Substitutions in a nanobody designed against a DUF3298 protein

The target, a DUF3298 domain-containing protein from a Bacteroidales bacterium: MSYETVKNYVLDLSSGELMSEGDIFSAGYDLALRPILQNALLEANDVKSIQELEDLGFFGVDEIMPNKNFLITDKGITYTFNKGEYSAYQLQIPQVFIPYPAVRSLLRENSIVSKLFRQQ

The starting nanobody: QVQLVESGGGLVQAGGSLRLSCAASGRTFSTYNMGWFRQAQGKEREFVATISADDDSTYYTNSVKGRFTISRDDATNTVYLQMNSLKPEDTAIYYCAARRFTIRRYGTLPSDYNYWGQGTQVTVSS

Folding the sequences together gives this model.
């Protein structure tokens, strides 16, 4: 039996370059995003605690880190965590959506993402 | 947890218009994909329209495309269905539904959705 994985790439059409998390977020974002990612997982799974996530088959969520596997959308940023990163293989691939207001303080001032947020 | 309440249903002549509203309670409304389904007497619940959380992209069942418009307002936690050029075949109970976020294809099956409203009746007379 085969298992799907998802790998996302973001291309800045104006520059022709691939975007990284460092192009979007200010320094220190990796630790600052942890509570935001934890909350996004709790909400995506309709539970209230990391223990409840563990009961569903998640693991290591208390030390979750952004994994570079993101997409930029008009209203926010999505993250995909492939099976085995923080979840058992029987779970659907975890995906979370983070609206720009939730990360406003972490956005780099002059990024394309900051421009998309201001248009909201 | 998301609670959904539909309103705006009623009796309308064929060719007329109605606007349905779905009020959502819950601080996570902006992260849910939202949809409308309908159920005519004696039939299964069927997909009508969906709108995504991440970019407001929309998808419609063929029979309503061009006549119905789904929209959302995250500031007021409300989803709308503008129904124009109504036909007797549009007569049904209309349900608002919410789906946990995913970037995969739009959810067009009732089993794709996690939360449901109680429904509002739309009756289109000939």
């Amino acid at each position: 039996m085969s298992y799907e994985t998802v790998k996302n790439y973001v291309l800045d059409l104006s520059s022709g370059e691939l975007m990284s998390e460092g192009d979007i977020f200010s320094a220190g974002y990796d630790l600052a995003l942890r509570p935001i990612l934890q909350n996004a997982l709790l909400e995506a799974n309709d539970v209230k605690s990391i223990q409840e996530l563990e009961d569903l088959g998640f693991f290591g969520v208390d030390e979750i880190m952004p994994n570079k596997n993101f997409l930029i959308t008009d209203k926010g940023i999505t993250y995909t965590f492939n099976k085995g990163e923080y979840s058992a293989y029987q779970l659907q691939i975890p995906q979370v959506f983070i609206p720009y207001p939730a990360v406003r303080s972490l956005l780099r001032e002059n990024s394309i993402v900051s421009k998309l947020f201001r248009q909201q | 947890q998301v609670q959904l309440v539909e309103s705006g249903g009623g009796l309308v002549q064929a060719g007329g218009s109605l606007r349905l509203s779905c009020a959502a309670s819950g601080r996570t409304f902006s992260t849910y994909n939202m949809g409308w389904f309908r159920q005519a007497q004696g039939k299964e619940r069927e997909f009508v329209a969906t709108i995504s959380a991440d970019d407001d992209s929309t998808y419609y069942t063929n029979s309503v495309k061009g006549r119905f418009t789904i929209s959302r307002d995250d500031a007021t936690n409300t989803v709308y269905l503008q129904m124009n050029s109504l036909k007797p075949e549009d007569t049904a109970i209309y349900y608002c539904a919410a789906r946990r976020f995913t970037i995969r294809r739009y959810g067009t099956l009732p089993s794709d959705y996690n939360y449901w409203g109680q429904g509002t009746q739309v009756t289109v007379s000939s």

Both chains are numbered sequentially, without an antibody numbering scheme. Every structure and every effect on binding here is computed rather than measured.

The site spans target strands bearing T73, T78 and Q95 to P99, a helix bearing E43, and loops bearing D46 and K75. At the start, the binder's CDR1 (positions near 30) reaches target E43, F97 and P99. Its CDR2 (the 50s) meets target T73 to K75 and F97, and its CDR3 (around 100 to 115) lies across the strands and reaches target D46. Each step makes substitutions in the binder and is compared with the reference, the best design so far.

Step 1. Are D54E and D56E likely to hurt the interaction with the target? Prediction: yes, badly. In the reference, binder D54 sits against target T73 and F97 and makes backbone hydrogen bonds to T73 and K75, while binder D56 forms a salt bridge with that lysine. The variant cannot be placed reliably. Both charges survive, so the extra length may be the problem.

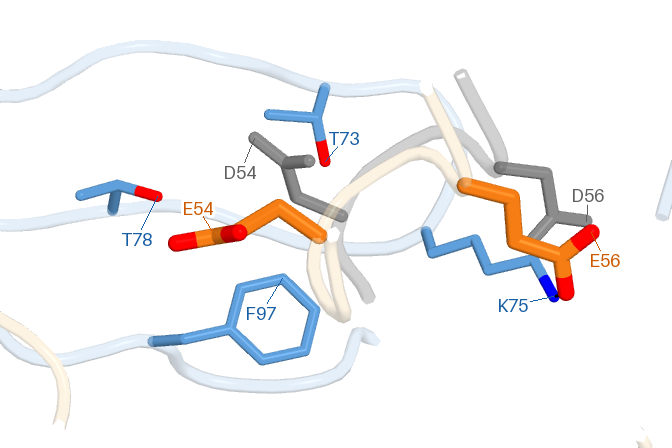
D54E and D56E near target T73, K75 and F97, with old side chains gray, new ones orange and target residues blue. These views use one predicted model apiece and draw its polar contacts as dashes; the discussion ignores those that don't recur across predictions.

Step 2. Do D54Y and F101Y render the binder less effective? Prediction: yes, far less effective. Binder F101 rests on target T78, V96 and F97, and the variant finds no dependable position. A hydroxyl may suit that largely nonpolar patch poorly, or a ring may crowd position 54.

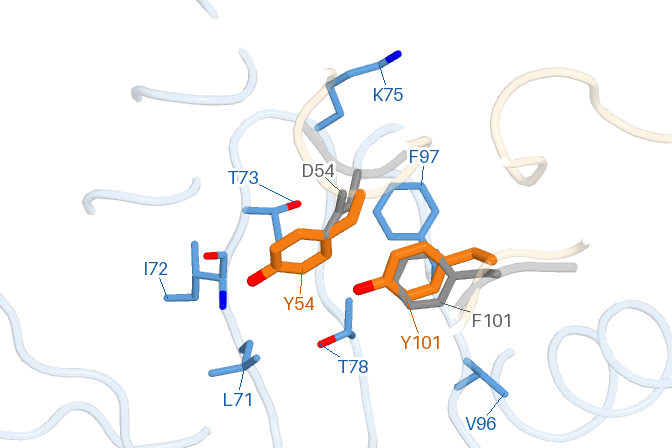
D54Y and F101Y, laid onto the earlier design's pose, near target T73, T78, V96 and F97.

Step 3. Is the A53G, D55N variant an improvement over the reference? Prediction: no, it is a setback. Binder A53 touches target F97, and binder D55 touches target D74. The variant's placement is uncertain, perhaps because glycine removes a methyl contact and loosens CDR2.

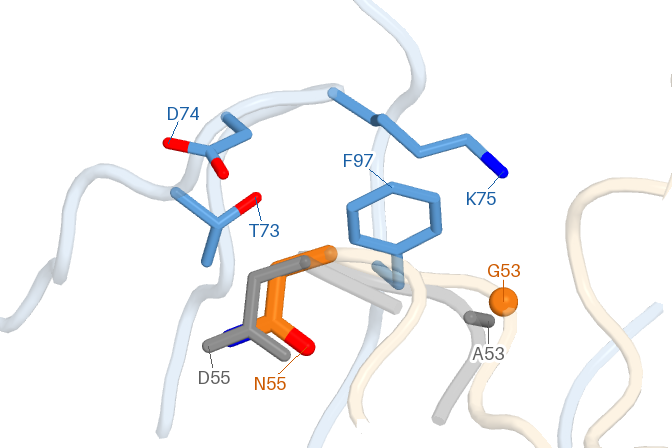
A53G and D55N near target D74, K75 and F97.

Step 4. Would D54Y with I103T harm the interaction? Prediction: yes, severely. Binder I103 lies against target T78 and Q95, with a backbone hydrogen bond to the latter. No trustworthy complex emerges. Threonine offers less nonpolar surface, though tyrosine at 54 is again a suspect.

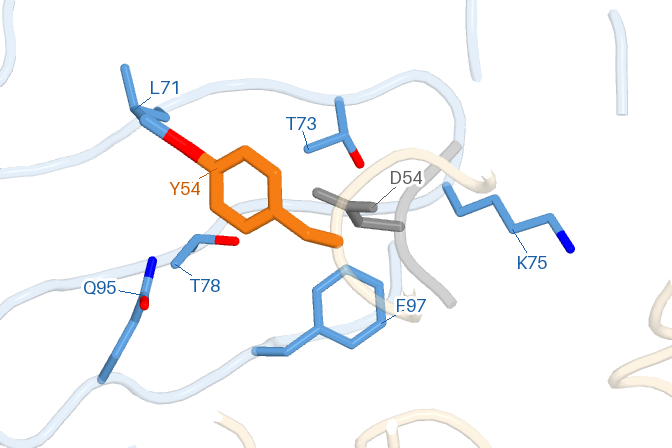
D54Y near target T73, K75, T78 and F97.

Step 5. Do A53L and Y115K make the binder less effective? Prediction: yes, much less. Binder Y115 hydrogen-bonds to target D46 in the reference, and the variant has no clear docking position. Lysine should suit an aspartate, so the likelier trouble is leucine's bulk beside target F97.

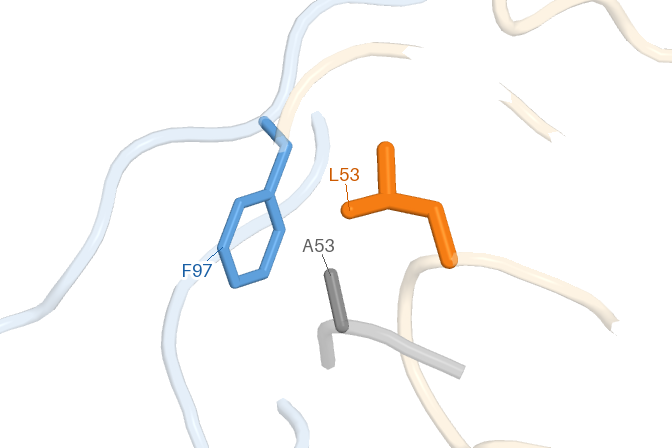
A53L beside target F97.

Step 6. Does the S30L, T31M, R100G variant improve on the reference? Prediction: yes, an improvement. Binder S30 only grazed target F97 and P99, whereas leucine settles against P99. Methionine at 31 trades target F97 for A40 and E43 while keeping P99. Position 100 makes little contact either way, and binder Y32 gains a hydrogen bond to target E43. Broader nonpolar contact plausibly outweighs some lost CDR2 contacts. This becomes the reference.

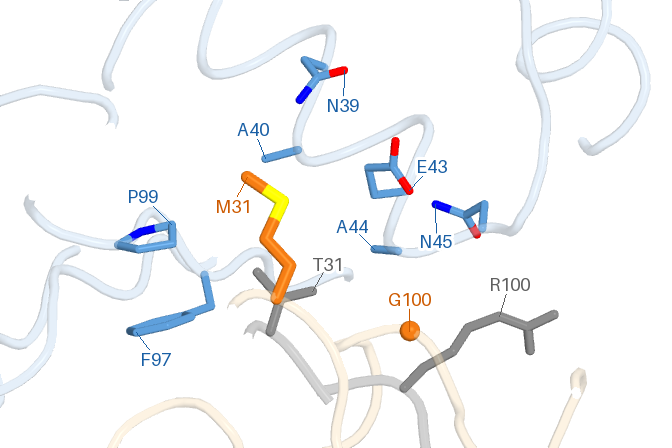
T31M and R100G near target A40, E43, A44 and P99.

Step 7. Are R104N and N114K likely to hurt the interaction? Prediction: no, they should actually help. Binder R104 merely leaned on target Q95, while asparagine hydrogen-bonds to it through both backbone and side chain. Lysine at 114 keeps the contact with target D46 and adds a hydrogen bond to its backbone, although binder Y115 loses its own bond there. The new polar pairings may explain the gain, and both substitutions are kept.

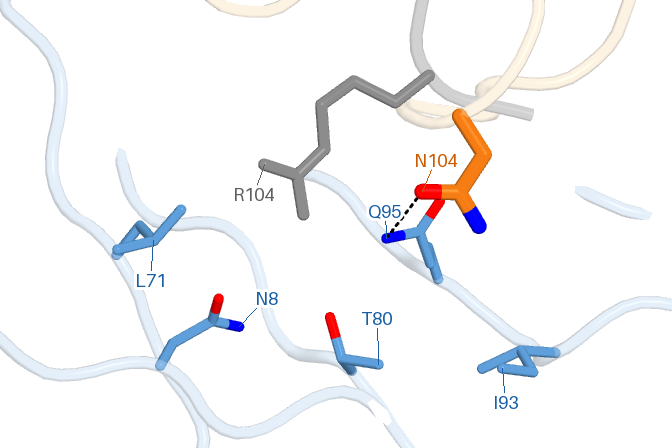
R104N near target I93 and Q95.

Step 8. Do F101L and I103L render the binder less effective? Prediction: yes, by a wide margin. Binder F101 covers target T78, Q95, V96 and F97, and binder I103 holds target Q95. With two leucines the model cannot settle on an arrangement, suggesting that shape matters here as well as hydrophobicity.

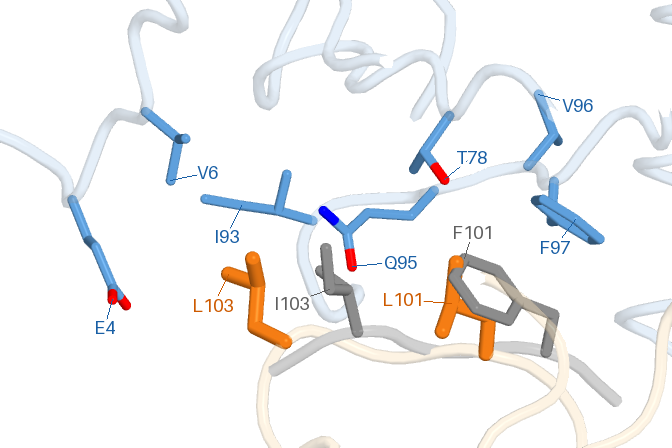
F101L and I103L near target T78, Q95, V96 and F97.

Step 9. Is the T28V, D56E variant an improvement? Prediction: no, it falls behind. Valine still touches target E43 but cannot make threonine's hydrogen bond. Glutamate at 56 keeps the salt bridge to target K75, yet binder A53 loses its backbone bond to that lysine, and binder N104 loses a bond to target Q95. New bonds to target D46 apparently do not compensate.

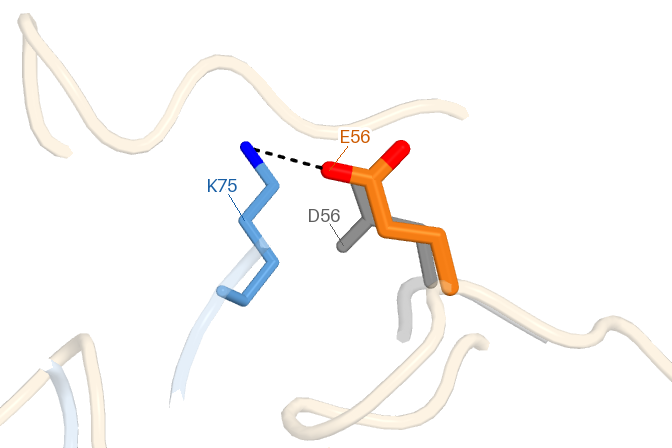
D56E beside target K75.

Step 10. Might Y32F and D56S weaken the interaction? Prediction: yes, greatly. Phenylalanine lacks the hydroxyl that binder Y32 offers target E43, and serine lacks the charge that pairs with target K75. The variant has no convincing placement, and either loss could be responsible.

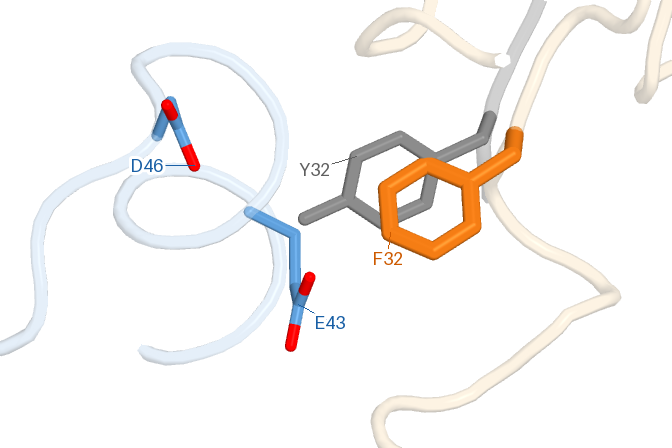
Y32F near target E43 and D46.

Step 11. Do T28N, M31G and F101A leave the binder less effective? Prediction: yes, far less effective. They alter the hydrogen-bond donor to target E43, remove the side chain spanning target A40, E43 and P99, and strip the ring from the strands. No reliable complex is found, probably because so much contact surface disappears.

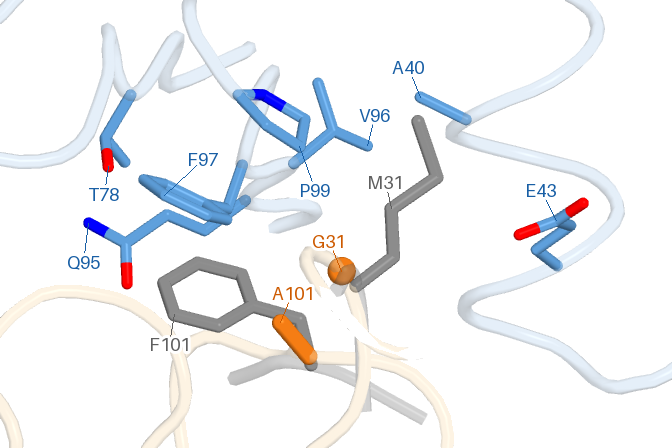
M31G and F101A near target A40, E43, V96, F97 and P99.

Step 12. Is the L30F, Y32D variant better than the reference? Prediction: no, it is a large setback. A rigid ring replaces the leucine on target P99, and an acid replaces the tyrosine bonded to target E43. The variant's position is unresolved, and repulsion from that glutamate is a plausible cause.

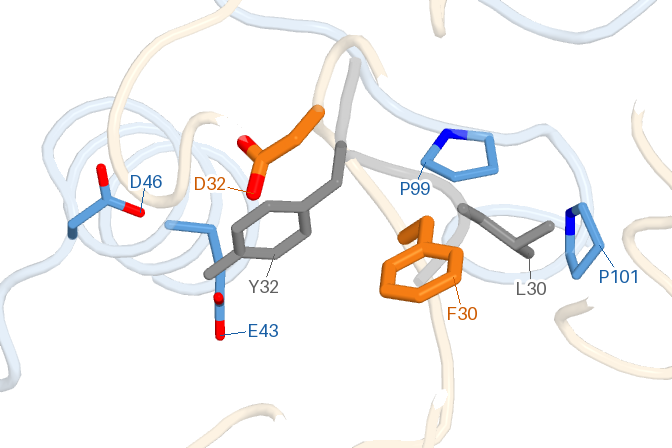
L30F and Y32D, laid onto the earlier design's pose, near target E43, D46, P99 and P101.

Step 13. Are D54V and Y115K likely to hurt the interaction? Prediction: yes, they likely do. Valine keeps the backbone bond to target T73 and the contact with F97, and lysine turns a simple contact with target D46 into a salt bridge. Binder D55 shifts from target T73 to D74, and binder N104 loses a bond to target Q95. The contacts do not clearly explain the decline.

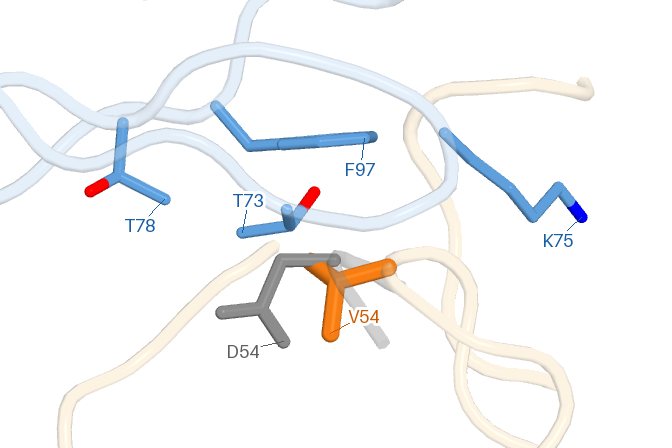
D54V near target T73, K75, T78 and F97.

Step 14. Do M31T and G100R render the binder less effective? Prediction: yes, less effective. Arginine hydrogen-bonds to target A44 and N45, but threonine gives up target A40 and E43 for F97, and binder Y32 loses its bond to target E43. Because L30 stays, this reversal supports M31 and G100 as a pair, without separating them.

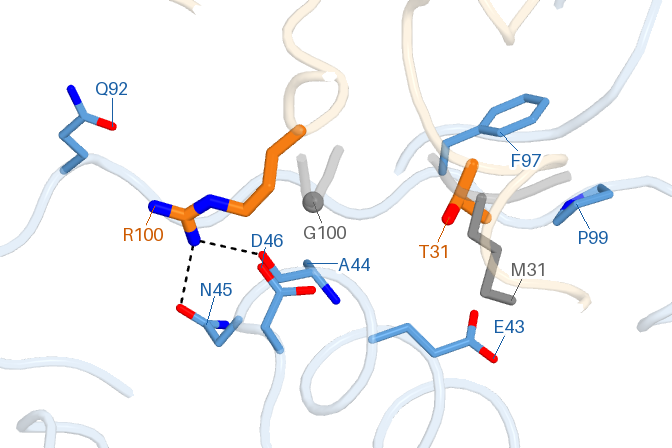
M31T and G100R near target E43, A44, N45, F97 and P99.

Step 15. Is the M31F, D54I variant an improvement? Prediction: no, it loses ground. Phenylalanine reaches target E43 and P99 but misses A40, perhaps for lack of methionine's flexibility. Isoleucine keeps the backbone bond to target T73, while binder A53 loses touch with target F97 and binder N104 loses a bond to target Q95.

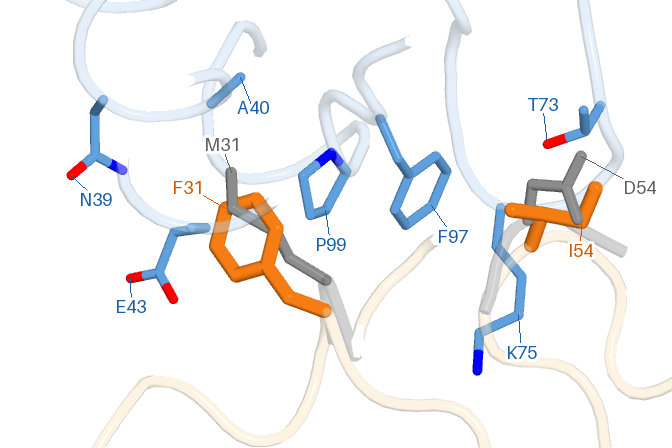
M31F and D54I near target A40, E43, T73, F97 and P99.

Step 16. Would S52T and G107S harm the interaction? Prediction: no, they should help a great deal. Position 52 only brushes target K75 before and after, and 107 has no lasting target contact. Elsewhere, binder I103 gains target Q92 and I93, and binder Y115 regains its bond to target D46, while binder N104 loses one to target Q95. Direct contacts do not explain the gain, which may come from firmer loops. Both are carried forward.

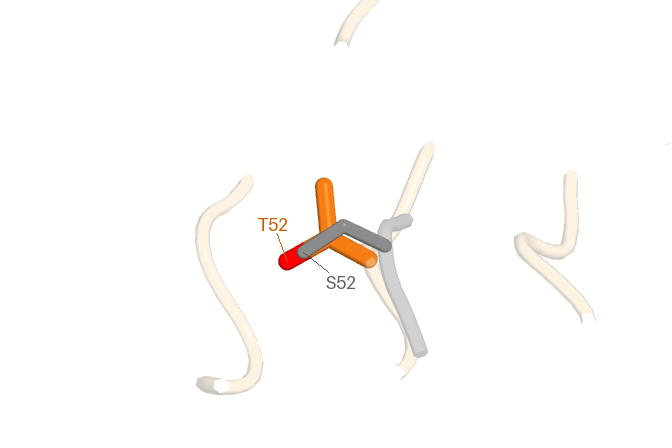
S52T, with no target residue close enough to be drawn.

Step 17. Do T102H and Y115K make the binder less effective? Prediction: no, more effective. Binder T102 hardly reached target Q92, while histidine rests against it, taking over from binder I103. Lysine replaces a hydrogen bond to target D46 with a salt bridge, and binder L30 gains target P101. Both are kept. Y115K also appeared in two losing variants, so its partners or the changed reference probably matter.

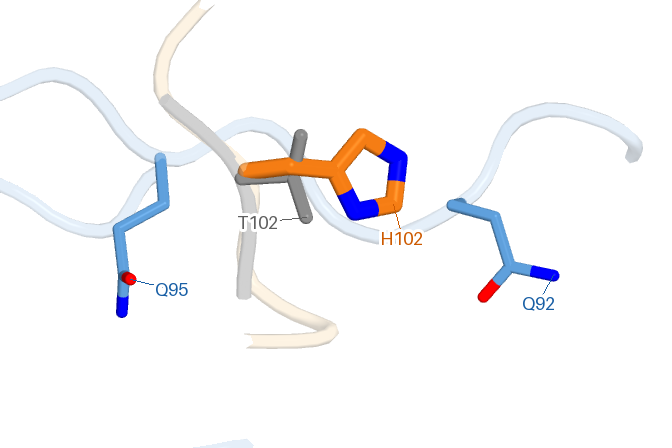
T102H near target Q92 and Q95.

The best design overall, predicted to be far better than the start, carries S30L, T31M, S52T, R100G, T102H, R104N, G107S, N114K and Y115K: QVQLVESGGGLVQAGGSLRLSCAASGRTFLMYNMGWFRQAQGKEREFVATITADDDSTYYTNSVKGRFTISRDDATNTVYLQMNSLKPEDTAIYYCAARGFHINRYSTLPSDYKKWGQGTQVTVSS

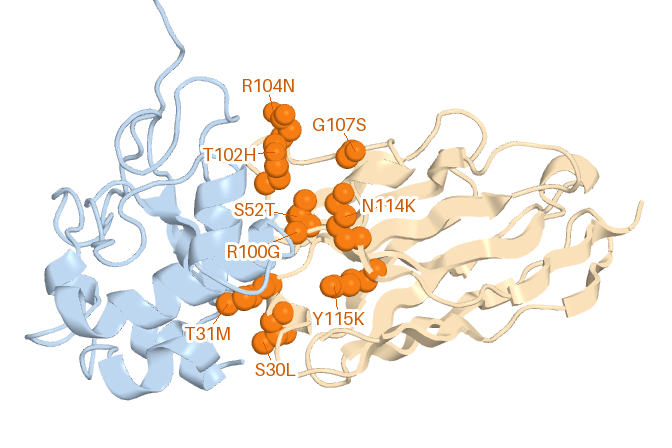
The final complex, with the target pale blue, the binder pale orange and side chains that differ from the start as orange spheres.

What does this target want? The predictions favor nonpolar cover for its strands, with binder F101 over target T78 and Q95 to F97, I103 beside target I93 and Q95, and H102 against target Q92. They favor flexible nonpolar side chains at binder 30 and 31, covering target P99, P101 and A40, with glycine at 100 accompanying M31.

Around these, the predictions favor a hydrogen-bond donor at binder 32 for target E43, with T28 alongside, an acid at 56 for target K75, and lysines at 114 and 115 near target D46. CDR2 fares best with small A53 and D54, whose backbones bond to target K75 and T73. N104, T52 and S107 belong to favored pairs, though they make no firm target contact in the final model.

They disfavor replacing binder F101, enlarging 53 or 54, putting rings at 30 or 31, and placing an acid opposite target E43. Since every step combines substitutions, these preferences for single positions remain inferences.